# Changing a minibinder against an HRDC domain-containing protein

The target is an HRDC domain-containing protein from Teredinibacter turnerae.

Target sequence: MKYPFFTIPALNPVAAQSELNGFLSQKRICHVDREFVAAGEGSFWSFCIGWLDGQGPLLTNPTSSNKRVDYKEVLNEEDFAFYTQLREWRKSIAQRDGTRPYNVFTNEQLAAIVQQKINNRSALRSIEGIGHTRVEKYGEAVLVECKRILQAGSDEANAN

Starting binder: NSDYYYSAEELISIGFFIDHFRKKGLSDYDLAYRIAKSYLKSGIISKEEYEDAKREIDEIRAAQ

Predicted starting complex, target first:
């Protein structure tokens, strides 16, 4: 396990972001510590990134890059509507808990929940990056919300 | 001991700026708005995220 540090200037981050993205695309990331250092115009992020320099198999990580997945183009209409409702749910949970949406579940994790039709804790745990801590914190709540969304969709399908 | 994934955009996130300012108090509001604007121009955040960040900075200012 290695713990390199990266410095990202707050006001002109693009070059340093590109270096960090290059590093992330080549490594299995296991840990991220981040701290903002206020220094006026010289303010910056300090990242301490734990990664495996080993030759062992990685858990399936998406190849890291700064390219975003457009889930409107990847998901069919029904799944995208479901995903969008989960994003709204995530936003409300994040506001309730005083945290950011990606600290609840990432976009990739929400899309996987929808596509794999996750309906229990064991299946939720199988999604990459969703571990015991995440399931304990948010697992029951997201499963309840999935059930609510599916029930609402079933009611629409039953409309005369 | 984290099982979490991050995309590069999630590692470099306006939300963590805001959380820092919320914890430490915000003394340079112009800097915070400029950082949010810089992230929008760089493609690090979406327009929706930028507007959310501005509202959160406004909230921190009002609370101080």
């Amino acid at each position: 396990m290695k713990y390199p540090f990266f410095t990202i200037p707050a006001l002109n981050p693009v070059a340093a972001q590109s270096e960090l993205n290059g590093f992330l695309s080549q490594k299995r990331i296991c840990h991220v510590d981040r701290e903002f250092v206020a220094a006026g115009e010289g303010s910056f992020w300090s990242f301490c990134i734990g990664w495996l320099d080993g030759q062992g198999p990685l858990l399936t990580n998406p190849t890291s890059s700064n390219k975003r997945v457009d889930y409107k183009e990847v998901l069919n209409e029904e799944d995208f509507a479901f995903y969008t409702q989960l994003r709204e749910w995530r936003k409300s949970i994040a506001q309730r808990d005083g945290t950011r949406p990606y600290n609840v579940f990432t976009n990739e994790q929400l899309a996987a929940i929808v596509q794999q039709k996750i309906n229990n804790r064991s299946a939720l745990r199988s999604i990459e990056g969703i571990g015991h801590t995440r399931v304990e914190k948010y697992g029951e709540a997201v499963l309840v919300e999935c059930k609510r969304i599916l029930q609402a969709g079933s009611d629409e399908a039953n409309a005369n | 001991n984290s099982d979490y994934y991050y995309s590069a955009e999630e590692l470099i996130s306006i939300g963590f700026f805001i959380d820092h300012f919320r914890k430490k108090g915000l003394s340079d509001y112009d800097l915070a708005y400029r950082i949010a604007k810089s992230y929008l121009k760089s493609g690090i955040i979406s327009k929706e995220e930028y507007e959310d960040a501005k509202r959160e900075i406004d909230e921190i200012r009002a609370a101080q």

All structures and binding outcomes here are computed predictions, not measurements.

1. Changing binder serine 42 to tyrosine improves predicted affinity over the starting design, which has no reliable placement on the target. Tyr42, in helix 3, hydrogen-bonds to target Asn12 and rests against Asn12, Pro13 and Val14. Its broad ring probably covers this patch better than a small serine can. The change is kept.

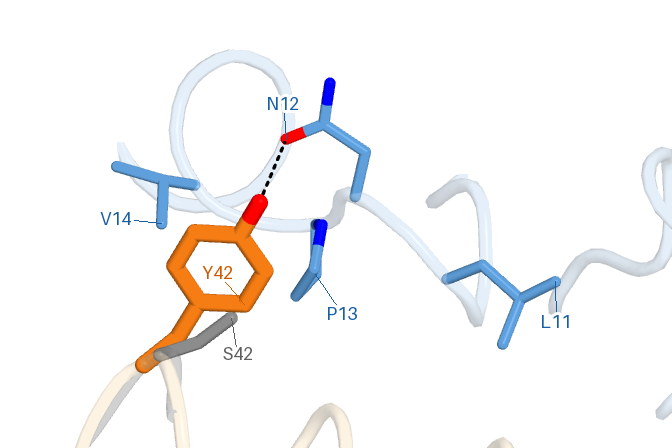
Serine 42 to tyrosine near target Asn12, Pro13 and Val14, with the old binder overlaid on the new pose (old side chain gray, new orange, target residues blue). In every panel, a dashed line is a polar contact in that particular model; the discussion ignores those that don't recur across predictions.

2. The phenylalanine 16 to tyrosine mutant's predicted affinity sinks below that of the best design so far. Phe16, in helix 2, lies against target Arg34, Trp45, Glu128 and Gly129. With tyrosine the binder cannot be placed reliably, perhaps because the added hydroxyl is hard to accommodate in this version of the helix. The change is dropped.

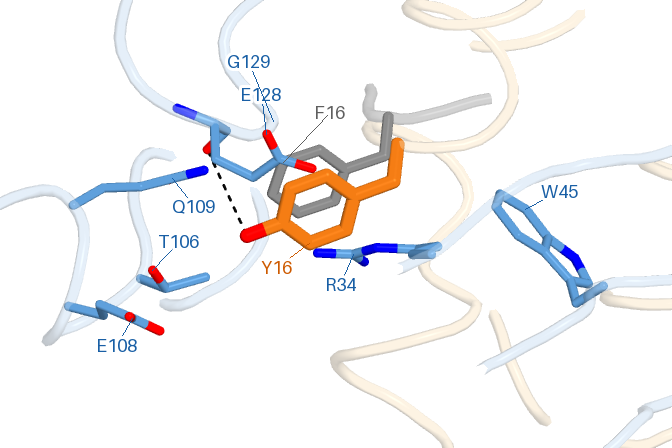
Phenylalanine 16 to tyrosine, with target Arg34, Trp45, Thr106 and Glu128.

3. With aspartate 3 to phenylalanine and phenylalanine 16 to tyrosine, the binder is a weaker predicted hit than the best design so far. Loop residue Asp3 forms a salt bridge with target Arg87, whereas Phe3 only grazes target Ile29 and Cys30. The binder shifts, and its Tyr16 hydrogen-bonds to the backbone of target Arg34 but misses Glu128 and Gly129. This mutant is set aside.

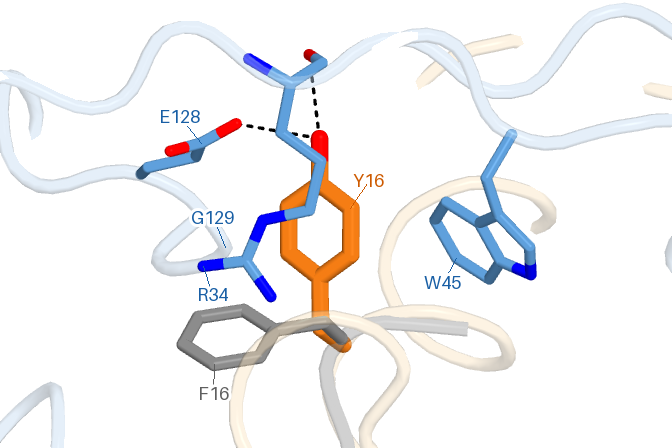
Phenylalanine 16 to tyrosine near target Arg34 and Trp45, with the old binder overlaid on the new pose.

4. For aspartate 3 to phenylalanine, isoleucine 14 to proline and phenylalanine 16 to tyrosine together, the computed verdict is beneficial. Binder Phe3 now meets target Tyr71, while Tyr16 keeps the old ring's contacts and hydrogen-bonds to target Thr106. Only Pro14 separates this mutant from the previous one, yet it makes no lasting target contact. Proline restricts the backbone, so it may shape the start of helix 2 in a way that suits the tyrosine. All three changes are kept.

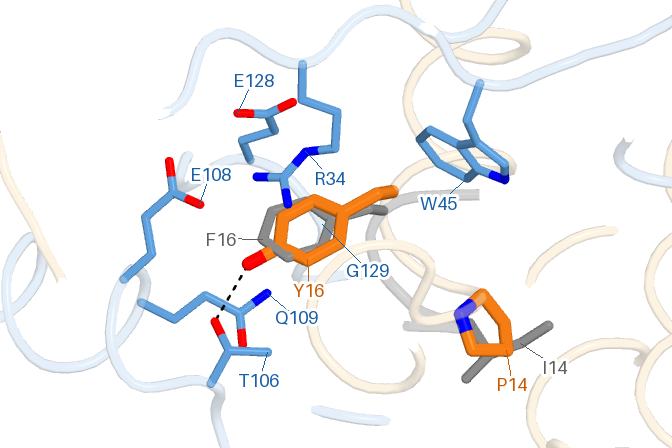
Phenylalanine 16 to tyrosine and isoleucine 14 to proline, with target Arg34, Trp45 and Thr106.

5. Carrying lysine 24 to glutamine and glutamate 59 to tyrosine, the binder is predicted to bind more strongly than the best design so far. Position 24, in helix 2, has no stable target contact either way. Position 59, in helix 4, stays against target His132 but gives up a salt bridge to Arg125. The gain may be indirect, since binder Asp19 and Glu56 acquire hydrogen bonds to target Gly129 and Thr133, respectively. Both changes go forward.

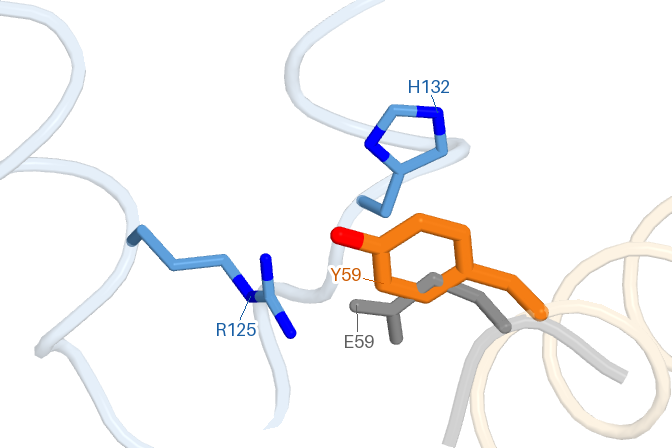
Glutamate 59 to tyrosine, with target Arg125 and His132.

6. Changing lysine 41 to glutamate, isoleucine 44 to glutamine and tyrosine 59 to glutamate leaves predicted affinity about unaltered. Binder loop residue 44 trades packing against target Pro13 and Gln17 for a hydrogen bond to Gln17. Binder Glu59 hydrogen-bonds to target His132, and position 41 remains unengaged. Gains and losses appear to cancel, and none of the changes is adopted.

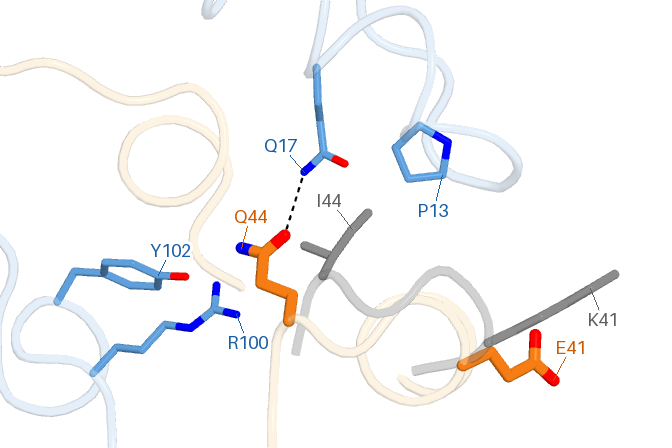
Isoleucine 44 to glutamine and lysine 41 to glutamate, with target Pro13, Gln17 and Arg100.

7. With isoleucine 35 to threonine, isoleucine 44 to valine and glutamate 56 to lysine, expected affinity falls far below that of the best design so far. No dependable pose remains. Beforehand, binder Ile35 touches target Ala10 and Phe36, and binder Glu56 hydrogen-bonds to target His132 and Thr133. Trimming nonpolar side chains or replacing a hydrogen-bond acceptor with positive lysine could each be responsible. All three are discarded.

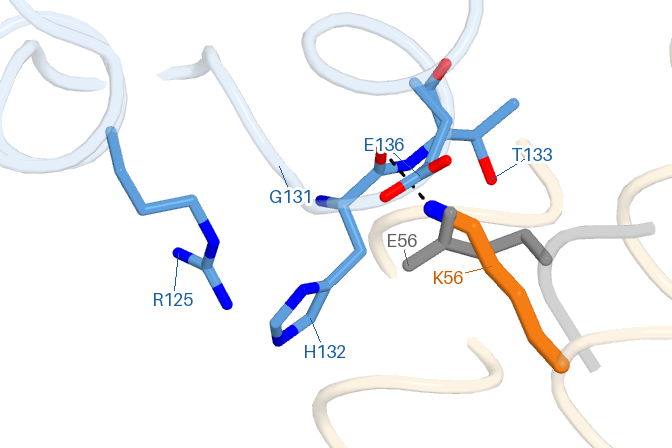
Glutamate 56 to lysine, with target Gly131, His132 and Thr133.

8. The binder with glutamate 49 to alanine and alanine 53 to leucine is a weaker modelled hit than the best design so far. Glu49, in helix 4, forms a salt bridge with target Arg100 and a hydrogen bond with Asn103. Alanine's methyl group can make neither, and binder Leu53 adds no steady contact in return. Neither change is kept.

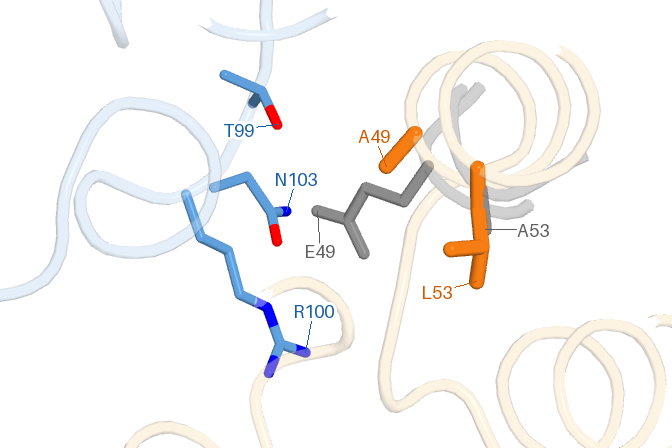
Glutamate 49 to alanine and alanine 53 to leucine, with target Thr99, Arg100 and Asn103.

9. For glycine 25 to asparagine, isoleucine 44 to glutamine and tyrosine 59 to glutamate, the predicted effect is beneficial. Binder Gln44 hydrogen-bonds to target Gln17 and, through its backbone, to Tyr102. Binder Ile12 gains packing against target Ile8 and Gln17, while Glu59 only brushes target His132. This design differs from mutant 6 only at positions 25 and 41, neither steadily touching the target, so direct contacts do not explain its advantage. All three changes are kept.

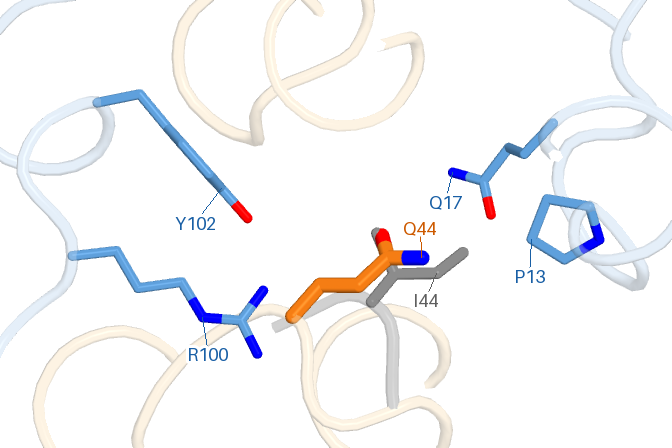
Isoleucine 44 to glutamine, with target Pro13, Gln17, Arg100 and Tyr102.

10. Carrying isoleucine 12 to glutamate and leucine 31 to methionine, the binder forms a far weaker predicted interaction than the best design so far. It has no reliable pose. Ile12, in helix 1, sits among target Ile8, Gln17, Trp45 and Phe47, a largely nonpolar site where burying a charge is probably costly. Replacing binder Leu31, which touches target Gly40, may also contribute. Both changes are dropped.

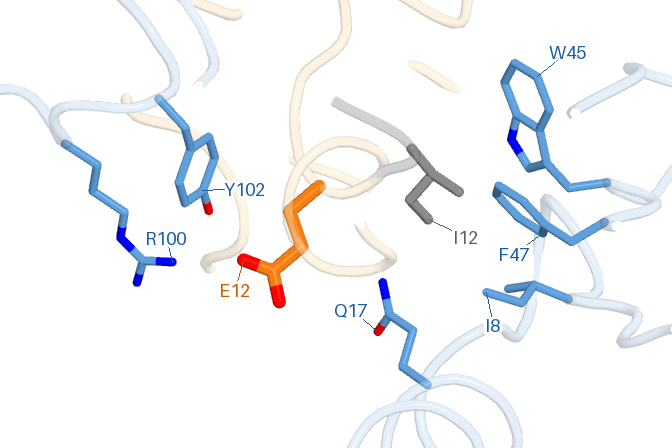
Isoleucine 12 to glutamate near target Ile8, Trp45 and Phe47, with the mutant overlaid on the earlier pose.

11. Changing serine 7 to alanine, glutamate 10 to tyrosine and glutamate 59 to lysine severely compromises predicted affinity. The binder's placement becomes uncertain. Of the replaced residues, Glu10 in helix 1 is the most engaged, lying against target Tyr102, Thr106 and Asn107 and hydrogen-bonding to the Asn107 backbone. A bulky ring may not fit there, though its effect is not isolated. The mutant is discarded.

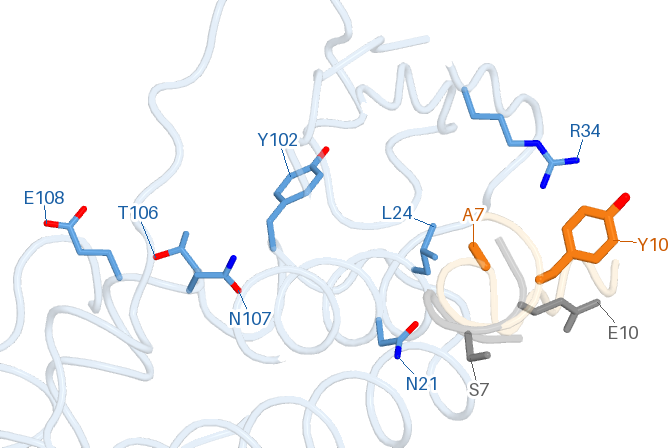
Glutamate 10 to tyrosine and serine 7 to alanine, with target Asn21, Leu24, Tyr102 and Asn107.

12. With glutamate 10 to histidine and aspartate 52 to glutamine, computed affinity drops far below that of the best design so far. Again no clear pose emerges. Binder Glu10 bonds to the backbone of target Asn107, and Asp52, in helix 4, makes a salt bridge to target Lys137 that neutral glutamine cannot. Losing either carboxylate could explain the result, and both are retained.

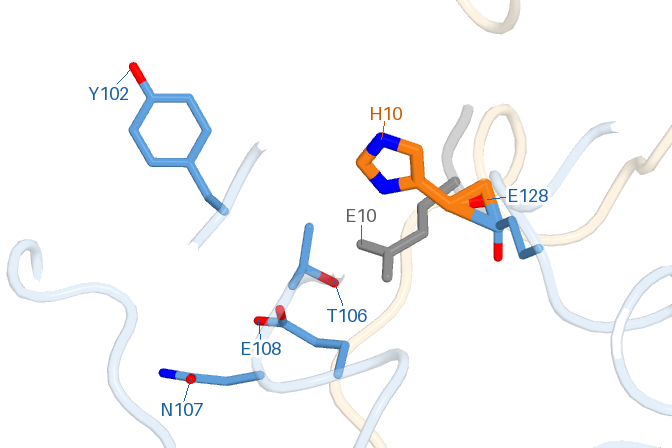
Glutamate 10 to histidine, with target Tyr102, Thr106 and Asn107.

13. The binder with alanine 8 to isoleucine and aspartate 52 to tyrosine is a much weaker predicted hit than the best design so far. Its position on the target is unresolved. Ala8, in helix 1, nestles against target Gln17 and Leu20, where a branched side chain may lack room. Tyrosine at 52 also removes the charge that pairs with target Lys137. Neither change goes forward.

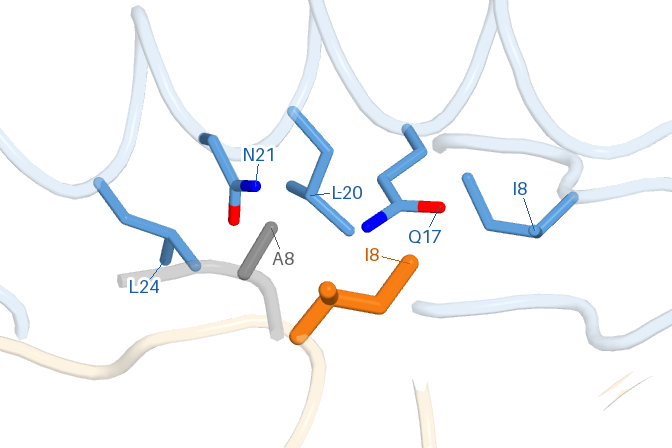
Alanine 8 to isoleucine, with target Gln17, Leu20 and Asn21.

14. For tyrosine 4 to serine, tyrosine 42 to asparagine and glutamate 49 to alanine, the computed verdict is detrimental. Binder loop residue Tyr4 leans on target Glu73, Glu108 and Ala111, contacts that serine loses. Binder Asn42 scarcely reaches target Pro13 and Val14, and Ala49 lacks the hydrogen bonds to target Thr99 and Asn103. Each smaller side chain may share the blame, and none is kept.

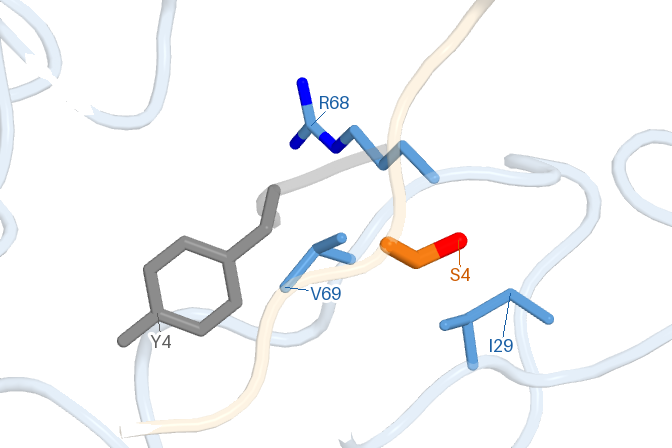
Tyrosine 4 to serine, with target Ile29, Arg68 and Val69 and the old binder overlaid on the new pose.

15. Carrying phenylalanine 3 to aspartate, tyrosine 42 to serine and glutamine 44 to isoleucine, the binder is expected to bind more weakly than the best design so far. Binder Phe3 by now lies among target Val74, Leu75, Phe80 and Tyr83, whereas Asp3 makes only a backbone hydrogen bond to target Arg87. Binder Ser42 just skims target Pro13 and Val14, while Ile44 recovers its earlier contacts. Lost aromatic packing is a plausible cause, and these reversions are dropped.

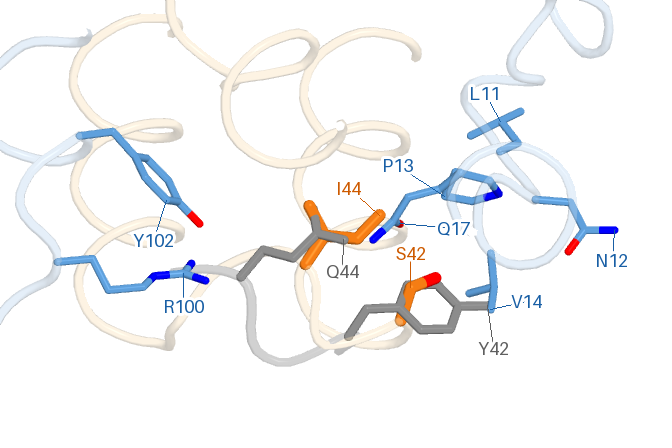
Glutamine 44 to isoleucine and tyrosine 42 to serine, with target Pro13, Val14 and Gln17.

16. Changing glutamate 49 to alanine alone compromises predicted affinity. Binder Glu49 hydrogen-bonds to target Thr99 and Asn103, while alanine hardly reaches Asn103. This isolates the value of the long polar side chain and suggests that its loss also contributes in mutants 8 and 14. Glutamate stays.

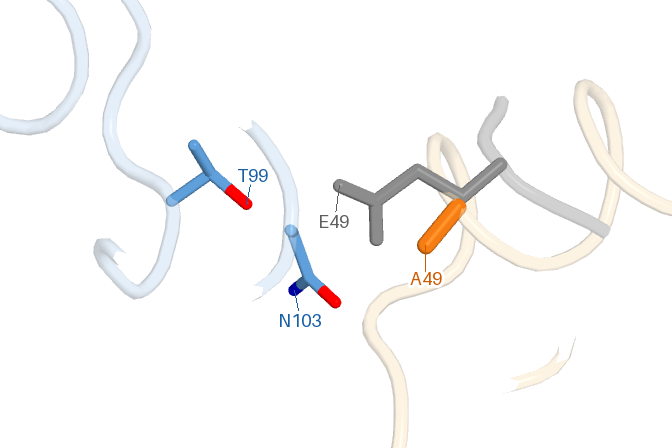
Glutamate 49 to alanine, with target Thr99 and Asn103.

The best design overall is mutant 9, which has a confidently modelled interface and is predicted to bind far better than the start. It carries Phe3, Pro14, Tyr16, Gln24, Asn25, Tyr42 and Gln44, with position 59 back to glutamate.

Final binder: NSFYYYSAEELISPGYFIDHFRKQNLSDYDLAYRIAKSYLKYGQISKEEYEDAKREIDEIRAAQ

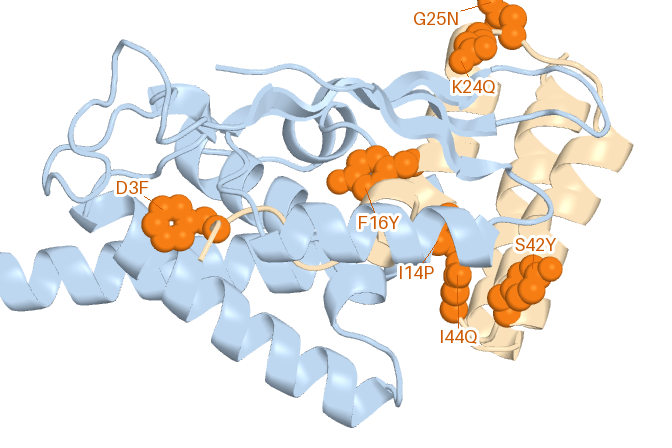
The final complex, with the target pale blue, the binder pale orange and side chains that differ from the start as orange spheres.

Against this target, the predictions favor a binder that covers several nonpolar patches. Tyr42 supplies a ring for target Pro13 and Val14, a benefit seen from a single change. Combined changes support Phe3 at the target patch around Leu75 and Phe80, hydrophobic Ile12 beside target Trp45 and Phe47, Ile35 on target Phe36, and a small Ala8 against target Leu20. Binder position 16 presents a ring to target Arg34 and Trp45, but tyrosine there is favored only in designs that also have Pro14.

Around these patches, the predictions favor acidic binder side chains with specific partners. Glu49 at target Thr99 and Asn103 is the clearest case, with less direct support for Glu10 at target Asn107, Asp52 at target Lys137 and Glu56 at target Thr133. They disfavor removing or reversing those charges and shrinking the contacting aromatic residues, and probably also adding charge at binder position 12 or bulk at position 8.